Notebook on a nanobody against the ectodysplasin-A receptor-associated adapter protein

Target, ectodysplasin-A receptor-associated adapter protein (Neognathae; possibly one domain of it): MVFTADLKKTCKENVTCSLCLFRAPTISDMLNDEDLLYTVRLKLDPCHPTVKNWRNLASKWGMTYDELCFLEQKPQSPTLEFLLRNSDRTVEQLIDLCKFYKRIDVVKVLLKWVEEEWPKRGNRTYQNDF
Starting binder, a nanobody of 118 residues: EVQLQASGGGLVQPGGSLRLSCAASGITLSSYTNSWYRQAPGKQREVVATIDRLGGPLYQDSVEGRFTISRDMAKNTVYLQMNSLKPEDTAVYFCNADSILRLEDDYWGQGTQVTVSS

Backbone model:
């Protein structure tokens, strides 16, 4: 989520927008929600011939072929490892990446979480500028 | 009213170059994720390149290294520089501005035809 002057045009004029009142969630914040993480892992871990998954996302964010092969051999979720290695990025950046690969199913899950769950977990921002 | 106006298409020989422009009014493009899409005859519209609000680009594999997306904030315009064009790049190209706040709240430009033919 973005708290710039330009974002003001995307919120309703006479209604306080909850997205404007909270700091932008990071992937680290996402990882603290086990139910969200479970859902995202189920959607991105499977390998299909025509559907993009964690491997495509990780490669686009700079993971090398050797790193992809290493994660694929691990007994743990490669999506989890991908998210852990990118935990300082925002959920907004992840949404954009998922849209790029046409993973609208993942986008919907993430948008719902940002709108409904993140406000319950995140601290309200007084628009502090650090 | 929001308007995105795409231009710069045309007919070019293989190996040639074109620069597409998408000028915006009614919004500030840098507050959005901006994308170029293309649609070839008989195919689904597909994303070609995206530039996020921080200026980070993403490219479809088939165009990476040949196409460059950029943004001029002073002109409120996003560009797609297309080099080493191939016949398979022939399509109508569309620009898009997307707020991630809502799934269906996209702004689209009119298409501009790019034809790569000898």
């Amino acid at each position: 989520m973005v708290f710039t002057a330009d974002l003001k045009k995307t919120c309703k004029e006479n209604v306080t927008c909850s997205l404007c009142l909270f700091r932008a969630p990071t992937i680290s914040d996402m990882l603290n929600d086990e139910d969200l993480l479970y859902t995202v892992r189920l959607k991105l871990d499977p390998c299909h011939p025509t559907v993009k998954n964690w491997r495509n996302l990780a490669s686009k964010w700079g993971m090398t072929y050797d790193e992809l092969c290493f994660l694929e051999q691990k007994p743990q979720s490669p999506t989890l490892e991908f998210l852990l290695r990118n935990s300082d990025r925002t959920v907004e950046q992840l949404i954009d990446l998922c849209k790029f690969y046409k993973r609208i199913d993942v986008v919907k899950v993430l948008l719902k979480w940002v709108e409904e769950e993140w406000p319950k977990r995140g601290n309200r921002t007084y628009q502090n500028d650090f | 009213e929001v308007q995105l106006q795409a231009s710069g298409g045309g007919l070019v020989q293989p190996g040639g170059s074109l620069r597409l422009s998408c000028a915006a009014s009614g919004i500030t493009l840098s507050s959005y994720t901006n994308s170029w899409y293309r649609q070839a005859p008989g195919k689904q519209r597909e994303v070609v390149a995206t530039i996020d609000r921080l200026g980070g680009p993403l490219y479809q594999d088939s165009v990476e290294g040949r196409f460059t997306i950029s943004r001029d904030m002073a002109k409120n315009t996003v560009y797609l520089q297309m080099n080493s064009l191939k016949p398979e790049d022939t399509a109508v190209y569309f620009c898009n501005a997307d707020s991630i706040l809502r799934l269906e709240d996209d702004y689209w430009g009119q298409g501009t035809q790019v034809t790569v033919s000898s």

The target is an adapter that links the ectodysplasin receptor to signalling inside the cell. Residues were numbered sequentially along each chain, not by an antibody scheme. Every structure and every outcome below was computed; nothing was measured at the bench.

The site lay on helices of the target and mixed greasy with charged residues. In the starting model, the binder's Leu58 (CDR2) covered the target's Lys60, Leu97 and Phe100, with framework Val47 also against Phe100. Arg53 paired with the target's Glu92, and framework Asp61 and Glu64 both paired with its Lys60. Tyr59 reached Lys60 through a backbone hydrogen bond. Thr33 (CDR1) hydrogen-bonded to the target's Asp96. In CDR3, Asp98 paired with the target's Lys99, Ile100 sat on Glu92 and Ile95, and Leu103 lay against Lys108 and Leu111. This design was the first baseline.

Round 1 combined Ser31Asn in CDR1 with Asp52His in CDR2. The pair was predicted to strongly destabilize the complex, and the baseline stayed. Ser31 had made no lasting contact with the target, and Asp52 only grazed its Gln93 and Asp96. The variant gave no trustworthy placement for either new side chain. Contacts this slight don't explain so large a loss, and the two mutations can't be separated.

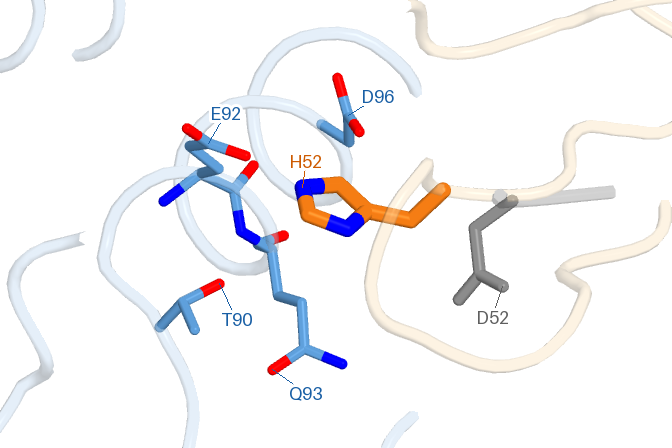
Close-up of Asp52His, with the old side chain gray, the new one orange, and the target's Thr90, Glu92, Gln93 and Asp96 in blue. Each close-up shows one of several predicted models, with close polar atoms joined by dashes; a bond that most other predictions lack is treated as absent in the text.

Round 2 made two neighboring CDR3 mutations, Leu101Tyr and Arg102Lys. Together they were expected to give a much stronger binder, and both were carried into the new baseline. Leu101 had held nothing steadily; Tyr101 settled on the target's Leu19. Residue 102 had no lasting contact before or after. The binder's pose shifted, and Leu103 gained the target's Ile104. The broad aromatic ring probably suited this greasy surface better than leucine did, though the pair was never split.

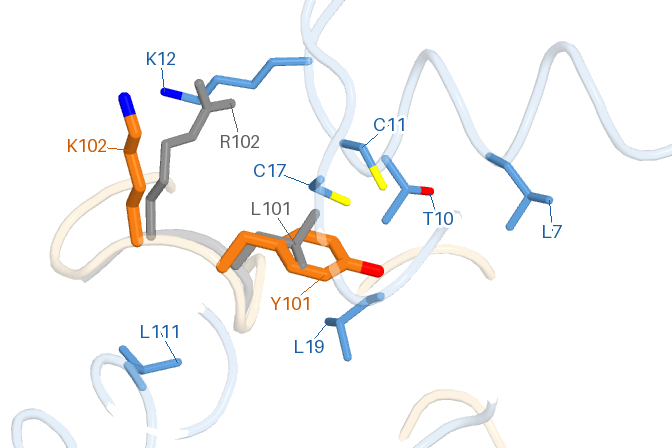
Close-up of Leu101Tyr and Arg102Lys, with the target's Leu7, Thr10, Cys11, Lys12, Cys17, Leu19 and Leu111 drawn.

Round 3 joined Leu58Met in CDR2 to Ser99Asn in CDR3. The change was computed to be favorable, and this design became the baseline. Met58 kept leucine's contacts with the target's Lys60, Leu97 and Phe100 and added Asp96. Asn99 made only a light touch on the target's Lys99, where Ser99 had made no steady contact. Methionine's longer, flexible side chain may explain the wider reach, but the pose also moved, so the gain belongs to the pair.

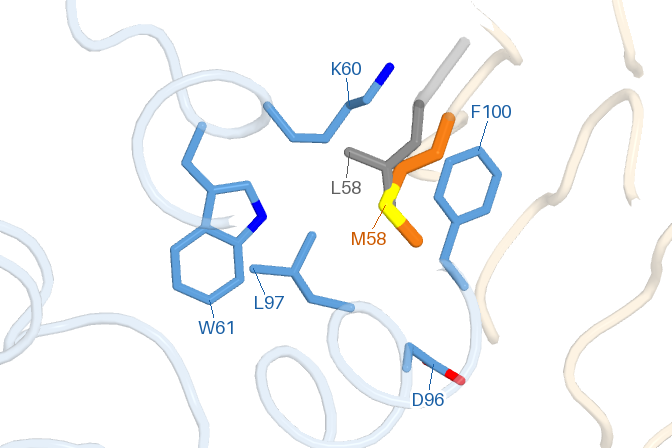
Close-up of Leu58Met, with the target's Lys60, Trp61, Asp96, Leu97 and Phe100 drawn.

Round 4 tried Tyr59Arg with Tyr101Val. This was predicted to be a far weaker binder than the baseline, which was kept. In the baseline, Tyr101 lay against the target's Leu19, Glu92 and Val114 and hydrogen-bonded to Glu92, while Tyr59 held Lys60 through its backbone. Neither replacement had a reliable modelled position. Valine is smaller and has no polar group with which to replace tyrosine's hydrogen bond, a likely part of the loss, though Tyr59Arg may have shared in it.

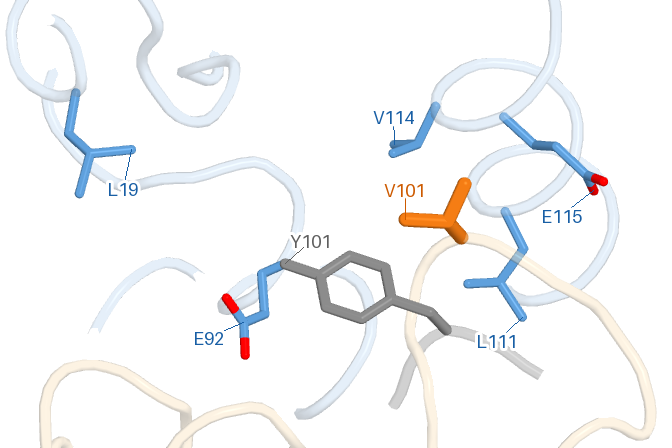
Close-up of Tyr101Val, with the target's Leu19, Glu92, Leu111, Val114 and Glu115 drawn.

Round 5 paired Thr33Arg in CDR1 with Ile100Phe in CDR3. The double mutation was computed to be highly unfavorable, so the baseline didn't change. Thr33 had touched and hydrogen-bonded to the target's Asp96, and Ile100 had rested on Glu92, Ile95, Asp96 and Lys99. The model gave no dependable placement for the new residues. Arginine's charge is opposite to that of Asp96, so charge doesn't account for the failure; the extra bulk at both positions may.

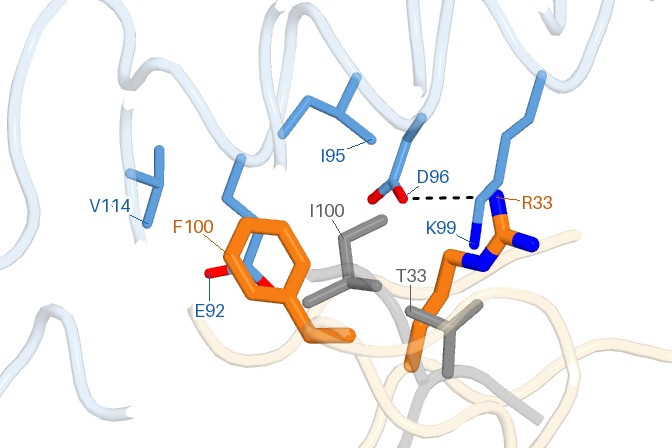
Close-up of Ile100Phe and Thr33Arg, with the target's Glu92, Ile95, Asp96, Lys99 and Val114 drawn.

Round 6 brought Ile100Leu and Tyr101Gln. The complex was predicted to be strongly destabilized, and the baseline remained. Leu100 held on to the target's Ile95, Asp96 and Lys99 but lost Glu92. Gln101 gave up all of tyrosine's contacts and lay on Val2 instead. The pose shifted, and Leu103 lost Lys108. Glutamine has no aromatic ring to cover the greasy surface, which probably hurt, although the leucine came with it.

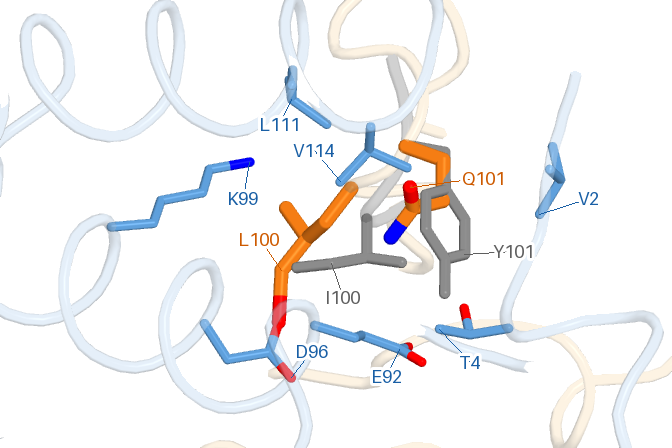
Close-up of Ile100Leu and Tyr101Gln, with the target's Val2, Thr4, Glu92, Asp96, Lys99, Leu111 and Val114 drawn.

Round 7 changed Ile100Thr and Lys102Arg, the latter restoring the starting residue. The result was expected to be a stronger binder and replaced the baseline. Thr100 still touched the target's Glu92, Ile95 and Asp96, and it added a hydrogen bond to Asp96 and a backbone one to Lys99. Arg102 also gained a backbone bond to Lys99. Tyr101 now reached Ile95 and Leu111 as well. One feature looked less welcome: the binder's Asp98 came close to Asp96, which has the same charge. Threonine's small polar side chain seems to suit this acidic spot, but Lys102Arg shares the credit.

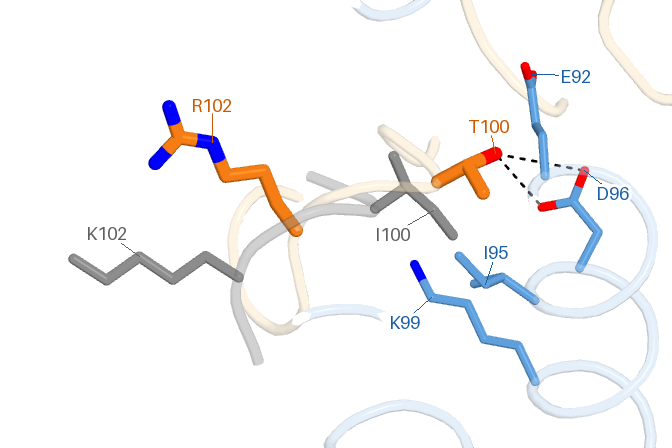
Close-up of Ile100Thr and Lys102Arg, with the target's Glu92, Ile95, Asp96 and Lys99 drawn.

Round 8 put Arg53Glu in CDR2 alongside Tyr101Phe in CDR3. By prediction the binder was much weaker, and the baseline held. Arg53 had formed a salt bridge with the target's Glu92. Tyr101 had hydrogen-bonded to that same Glu92 while covering Phe3, Ile95, Leu111 and Val114. The variant had no trustworthy pose. Glu53 would set like charge against Glu92, and phenylalanine lacks the hydroxyl for tyrosine's bond; either could have contributed.

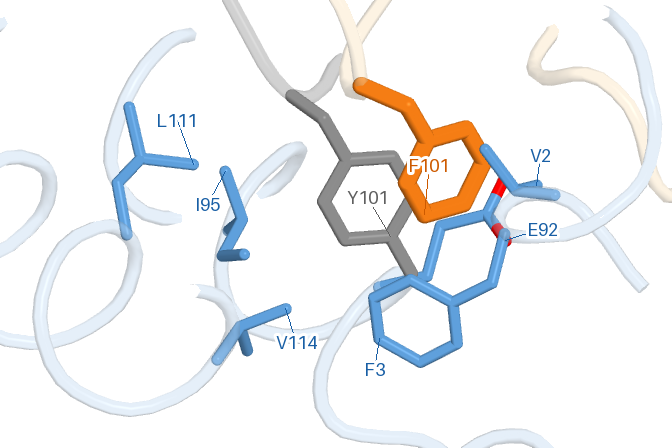
Close-up of Tyr101Phe, the variant laid onto the baseline's pose, with the target's Val2, Phe3, Glu92, Ile95, Leu111 and Val114 drawn.

Round 9 tested Thr100Leu with Arg102Gln. It was computed to be unfavorable, though not drastically so, and the baseline was retained. Leu100 kept its backbone bond to the target's Lys99 and even gained packing there, but lost the hydrogen bond to Asp96. Gln102 had no steady contact. Asn99 lost its own backbone bond to Lys99, and Tyr101 lost Ile95. The crowding of Asp98 and Asp96 eased, yet that didn't rescue the design. Leucine can't make a side-chain hydrogen bond, a plausible part of the cost.

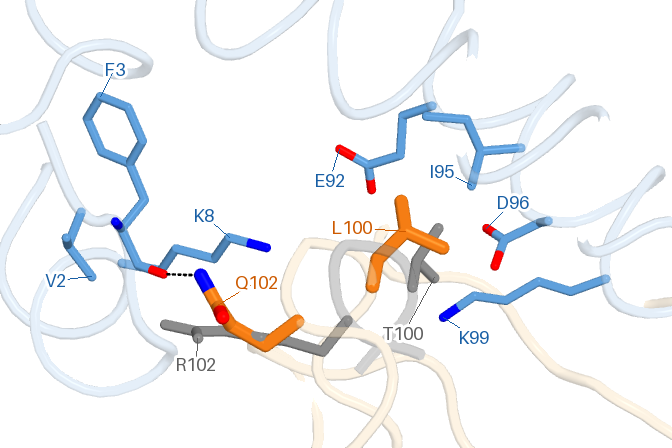
Close-up of Thr100Leu and Arg102Gln, with the target's Val2, Phe3, Lys8, Glu92, Ile95, Asp96 and Lys99 drawn.

Round 10 took Tyr59Arg again, this time with Leu103Ser. The complex was predicted to be destabilized, and the baseline stood. Arg59 preserved the backbone bond to the target's Lys60. Leu103, however, had covered Ile104, Val107, Lys108 and Leu111, and Ser103 held none of them. The pose shifted, breaking the Glu64 salt bridge with Lys60 and the backbone bonds from Asn99 and Arg102 to Lys99. Serine is probably too small and polar for this greasy patch, though Arg59 can't be cleared of blame.

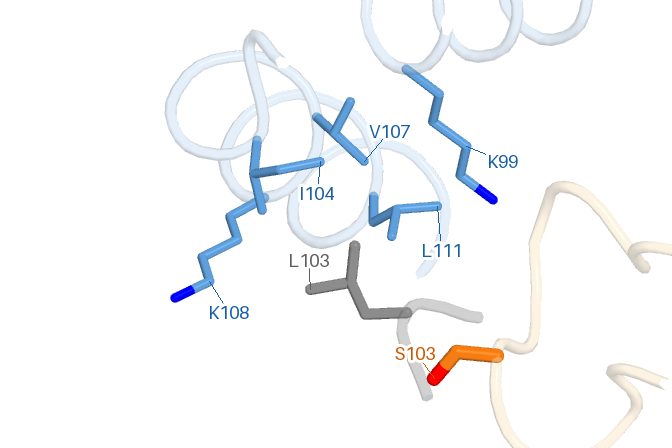
Close-up of Leu103Ser, with the target's Lys99, Ile104, Val107, Lys108 and Leu111 drawn.

Round 11 introduced Asp52Lys and Thr100His. This pair was expected to bind far more weakly, leaving the baseline in place. Asp52 had only brushed the target's Asp96, whereas Thr100 had its full set of contacts with Glu92, Ile95, Asp96 and Lys99. Neither new side chain could be placed with any trust. Histidine's larger ring may not fit where threonine did, but the model doesn't show which mutation did the damage.

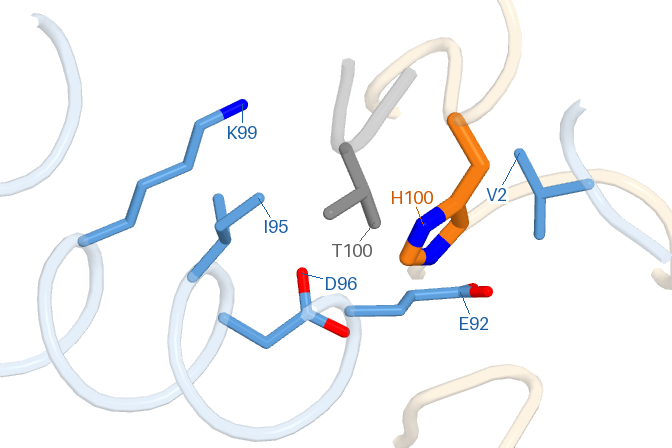
Close-up of Thr100His, the variant laid onto the baseline's pose, with the target's Val2, Glu92, Ile95, Asp96 and Lys99 drawn.

Round 12 made Asn99Thr and Thr100Tyr. The outcome was computed to be very unfavorable, and the baseline was kept. Tyr100 still bonded to the target's Asp96 and touched Glu92 and Ile95, but its backbone bond to Lys99 was gone, as were those of residues 99 and 102. It also moved onto Leu111, while Tyr101 lost Leu111 and Ile95 and turned to Leu19. Arg102 landed on Val15. The bulkier ring at 100 may have disturbed its neighbors, since the hydrogen bond to Asp96 alone didn't save the design.

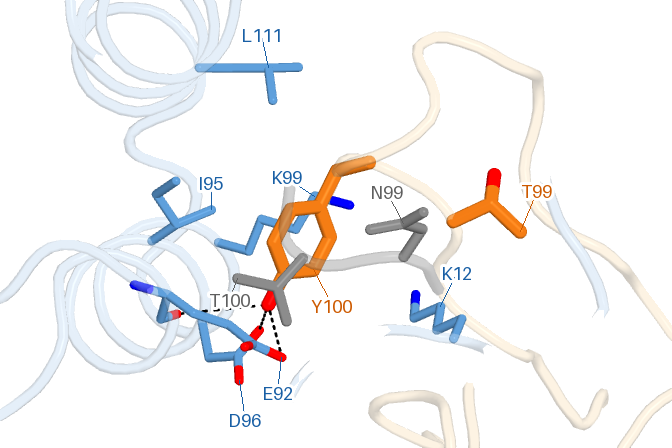
Close-up of Thr100Tyr and Asn99Thr, the old binder laid onto the new pose, with the target's Lys12, Glu92, Ile95, Asp96, Lys99 and Leu111 drawn.

Round 13 coupled Thr33Pro with Met58Ile. The prediction was a much weaker binder, so the baseline went on unchanged. Pro33 still touched the target's Asp96 but lost the hydrogen bond, and Ile58 kept Lys60, Leu97 and Phe100 but not Asp96. As the pose shifted, Thr100 came off Glu92 and Ile95. New contacts with Lys99, including a salt bridge from the binder's Asp106, didn't make up for this. Proline has no side-chain hydroxyl to replace threonine's, which likely mattered, with the isoleucine's share unknown.

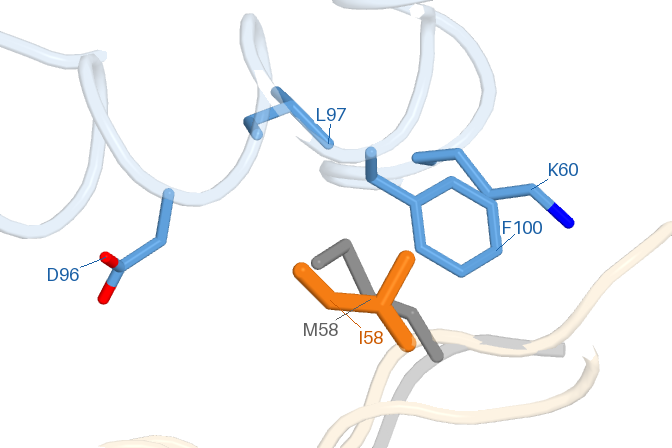
Close-up of Met58Ile, with the target's Lys60, Asp96, Leu97 and Phe100 drawn.

Round 14 altered Thr28Ile in CDR1 and Pro57Thr in CDR2. The pair was computed to be neutral, leaving binding about where it was, and the baseline wasn't replaced. None of these side chains, old or new, had a steady contact with the target. That fits the flat result, although opposing small effects could also have cancelled.

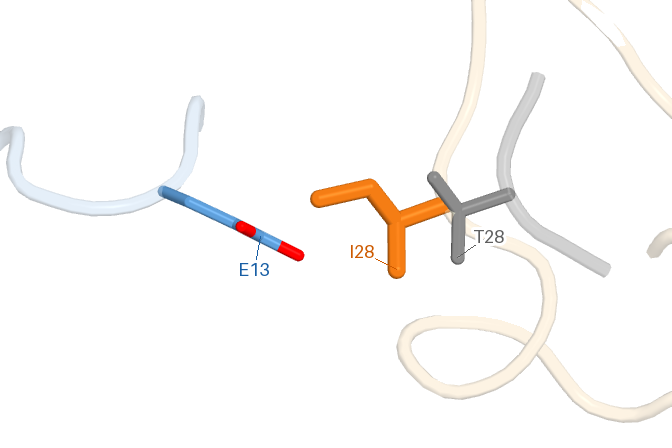
Close-up of Thr28Ile, with the target's Glu13 drawn.

Round 15 set Tyr59Gly beside Tyr101Arg. It was predicted to destabilize the complex severely, and the baseline survived. Tyr59's backbone bond to the target's Lys60 and Tyr101's broad contact with Phe3, Glu92, Ile95, Leu111 and Val114 were both at stake, and the variant had no dependable pose. Arginine could in principle attract Glu92, but it lacks the aromatic ring for the greasy residues around it, which may be why charge was not enough.

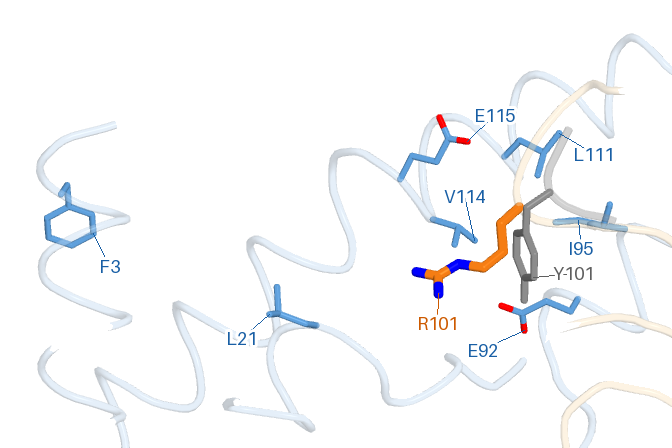
Close-up of Tyr101Arg, with the target's Phe3, Leu21, Glu92, Ile95, Leu111, Val114 and Glu115 drawn.

Round 16 mutated Thr33Gln and Tyr101Asp. The design was expected to be a drastically weaker binder, and the baseline was not displaced. Again no trustworthy pose emerged to show where the new side chains went. Asp101 would bring negative charge towards the target's Glu92 and offer little to its greasy neighbors, a probable source of trouble. Gln33 is polar like threonine but larger, and its part can't be isolated.

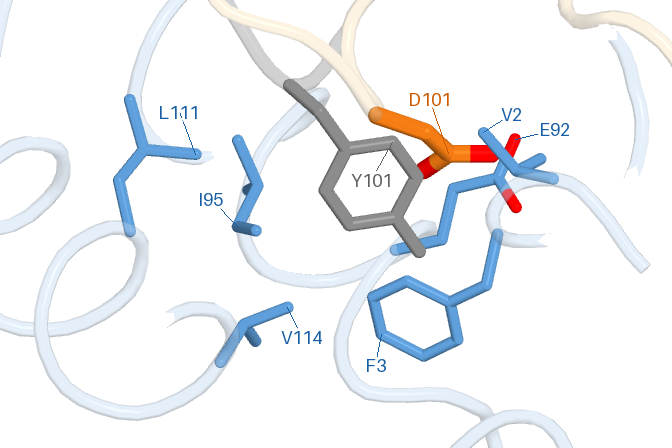
Close-up of Tyr101Asp, the variant laid onto the baseline's pose, with the target's Val2, Phe3, Glu92, Ile95, Leu111 and Val114 drawn.

The best design was therefore the one from round 7, predicted to bind far more strongly than the start. It differs from the start by Leu58Met, Ser99Asn, Ile100Thr and Leu101Tyr.

Final binder: EVQLQASGGGLVQPGGSLRLSCAASGITLSSYTNSWYRQAPGKQREVVATIDRLGGPMYQDSVEGRFTISRDMAKNTVYLQMNSLKPEDTAVYFCNADNTYRLEDDYWGQGTQVTVSS

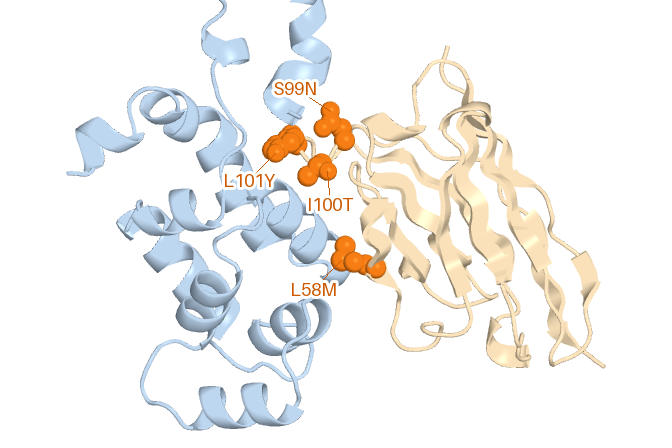
The whole final complex, target pale blue and binder pale orange, with the side chains that differ from the start as orange spheres.

The predictions favor a binder that brings both greasy and polar side chains to this target. Position 101 wants tyrosine, an aromatic ring over Phe3, Ile95, Leu111 and Val114 with a hydroxyl for Glu92; valine, glutamine, phenylalanine, arginine and aspartate all came in much weaker designs. Position 100 favors small, polar threonine beside Asp96, over greasy or bulkier residues. Position 33 also favors threonine, and arginine, glutamine and proline there all accompanied large losses. Position 58 suits a long, flexible, greasy side chain such as methionine, and position 103 a greasy one such as leucine.

Charge should complement the target: Arg53 for Glu92, Asp61 and Glu64 for Lys60, and Asp98 for Lys99, though Asp98 also sits near Asp96. At 59, 99 and 102 the contacts come from the backbone, so their side chains explain less. What to avoid is bulk at 100, loss of the ring or hydroxyl at 101, a small polar residue at 103, and negative charge facing Glu92. Every round changed two residues at once, so these are leanings, not isolated effects.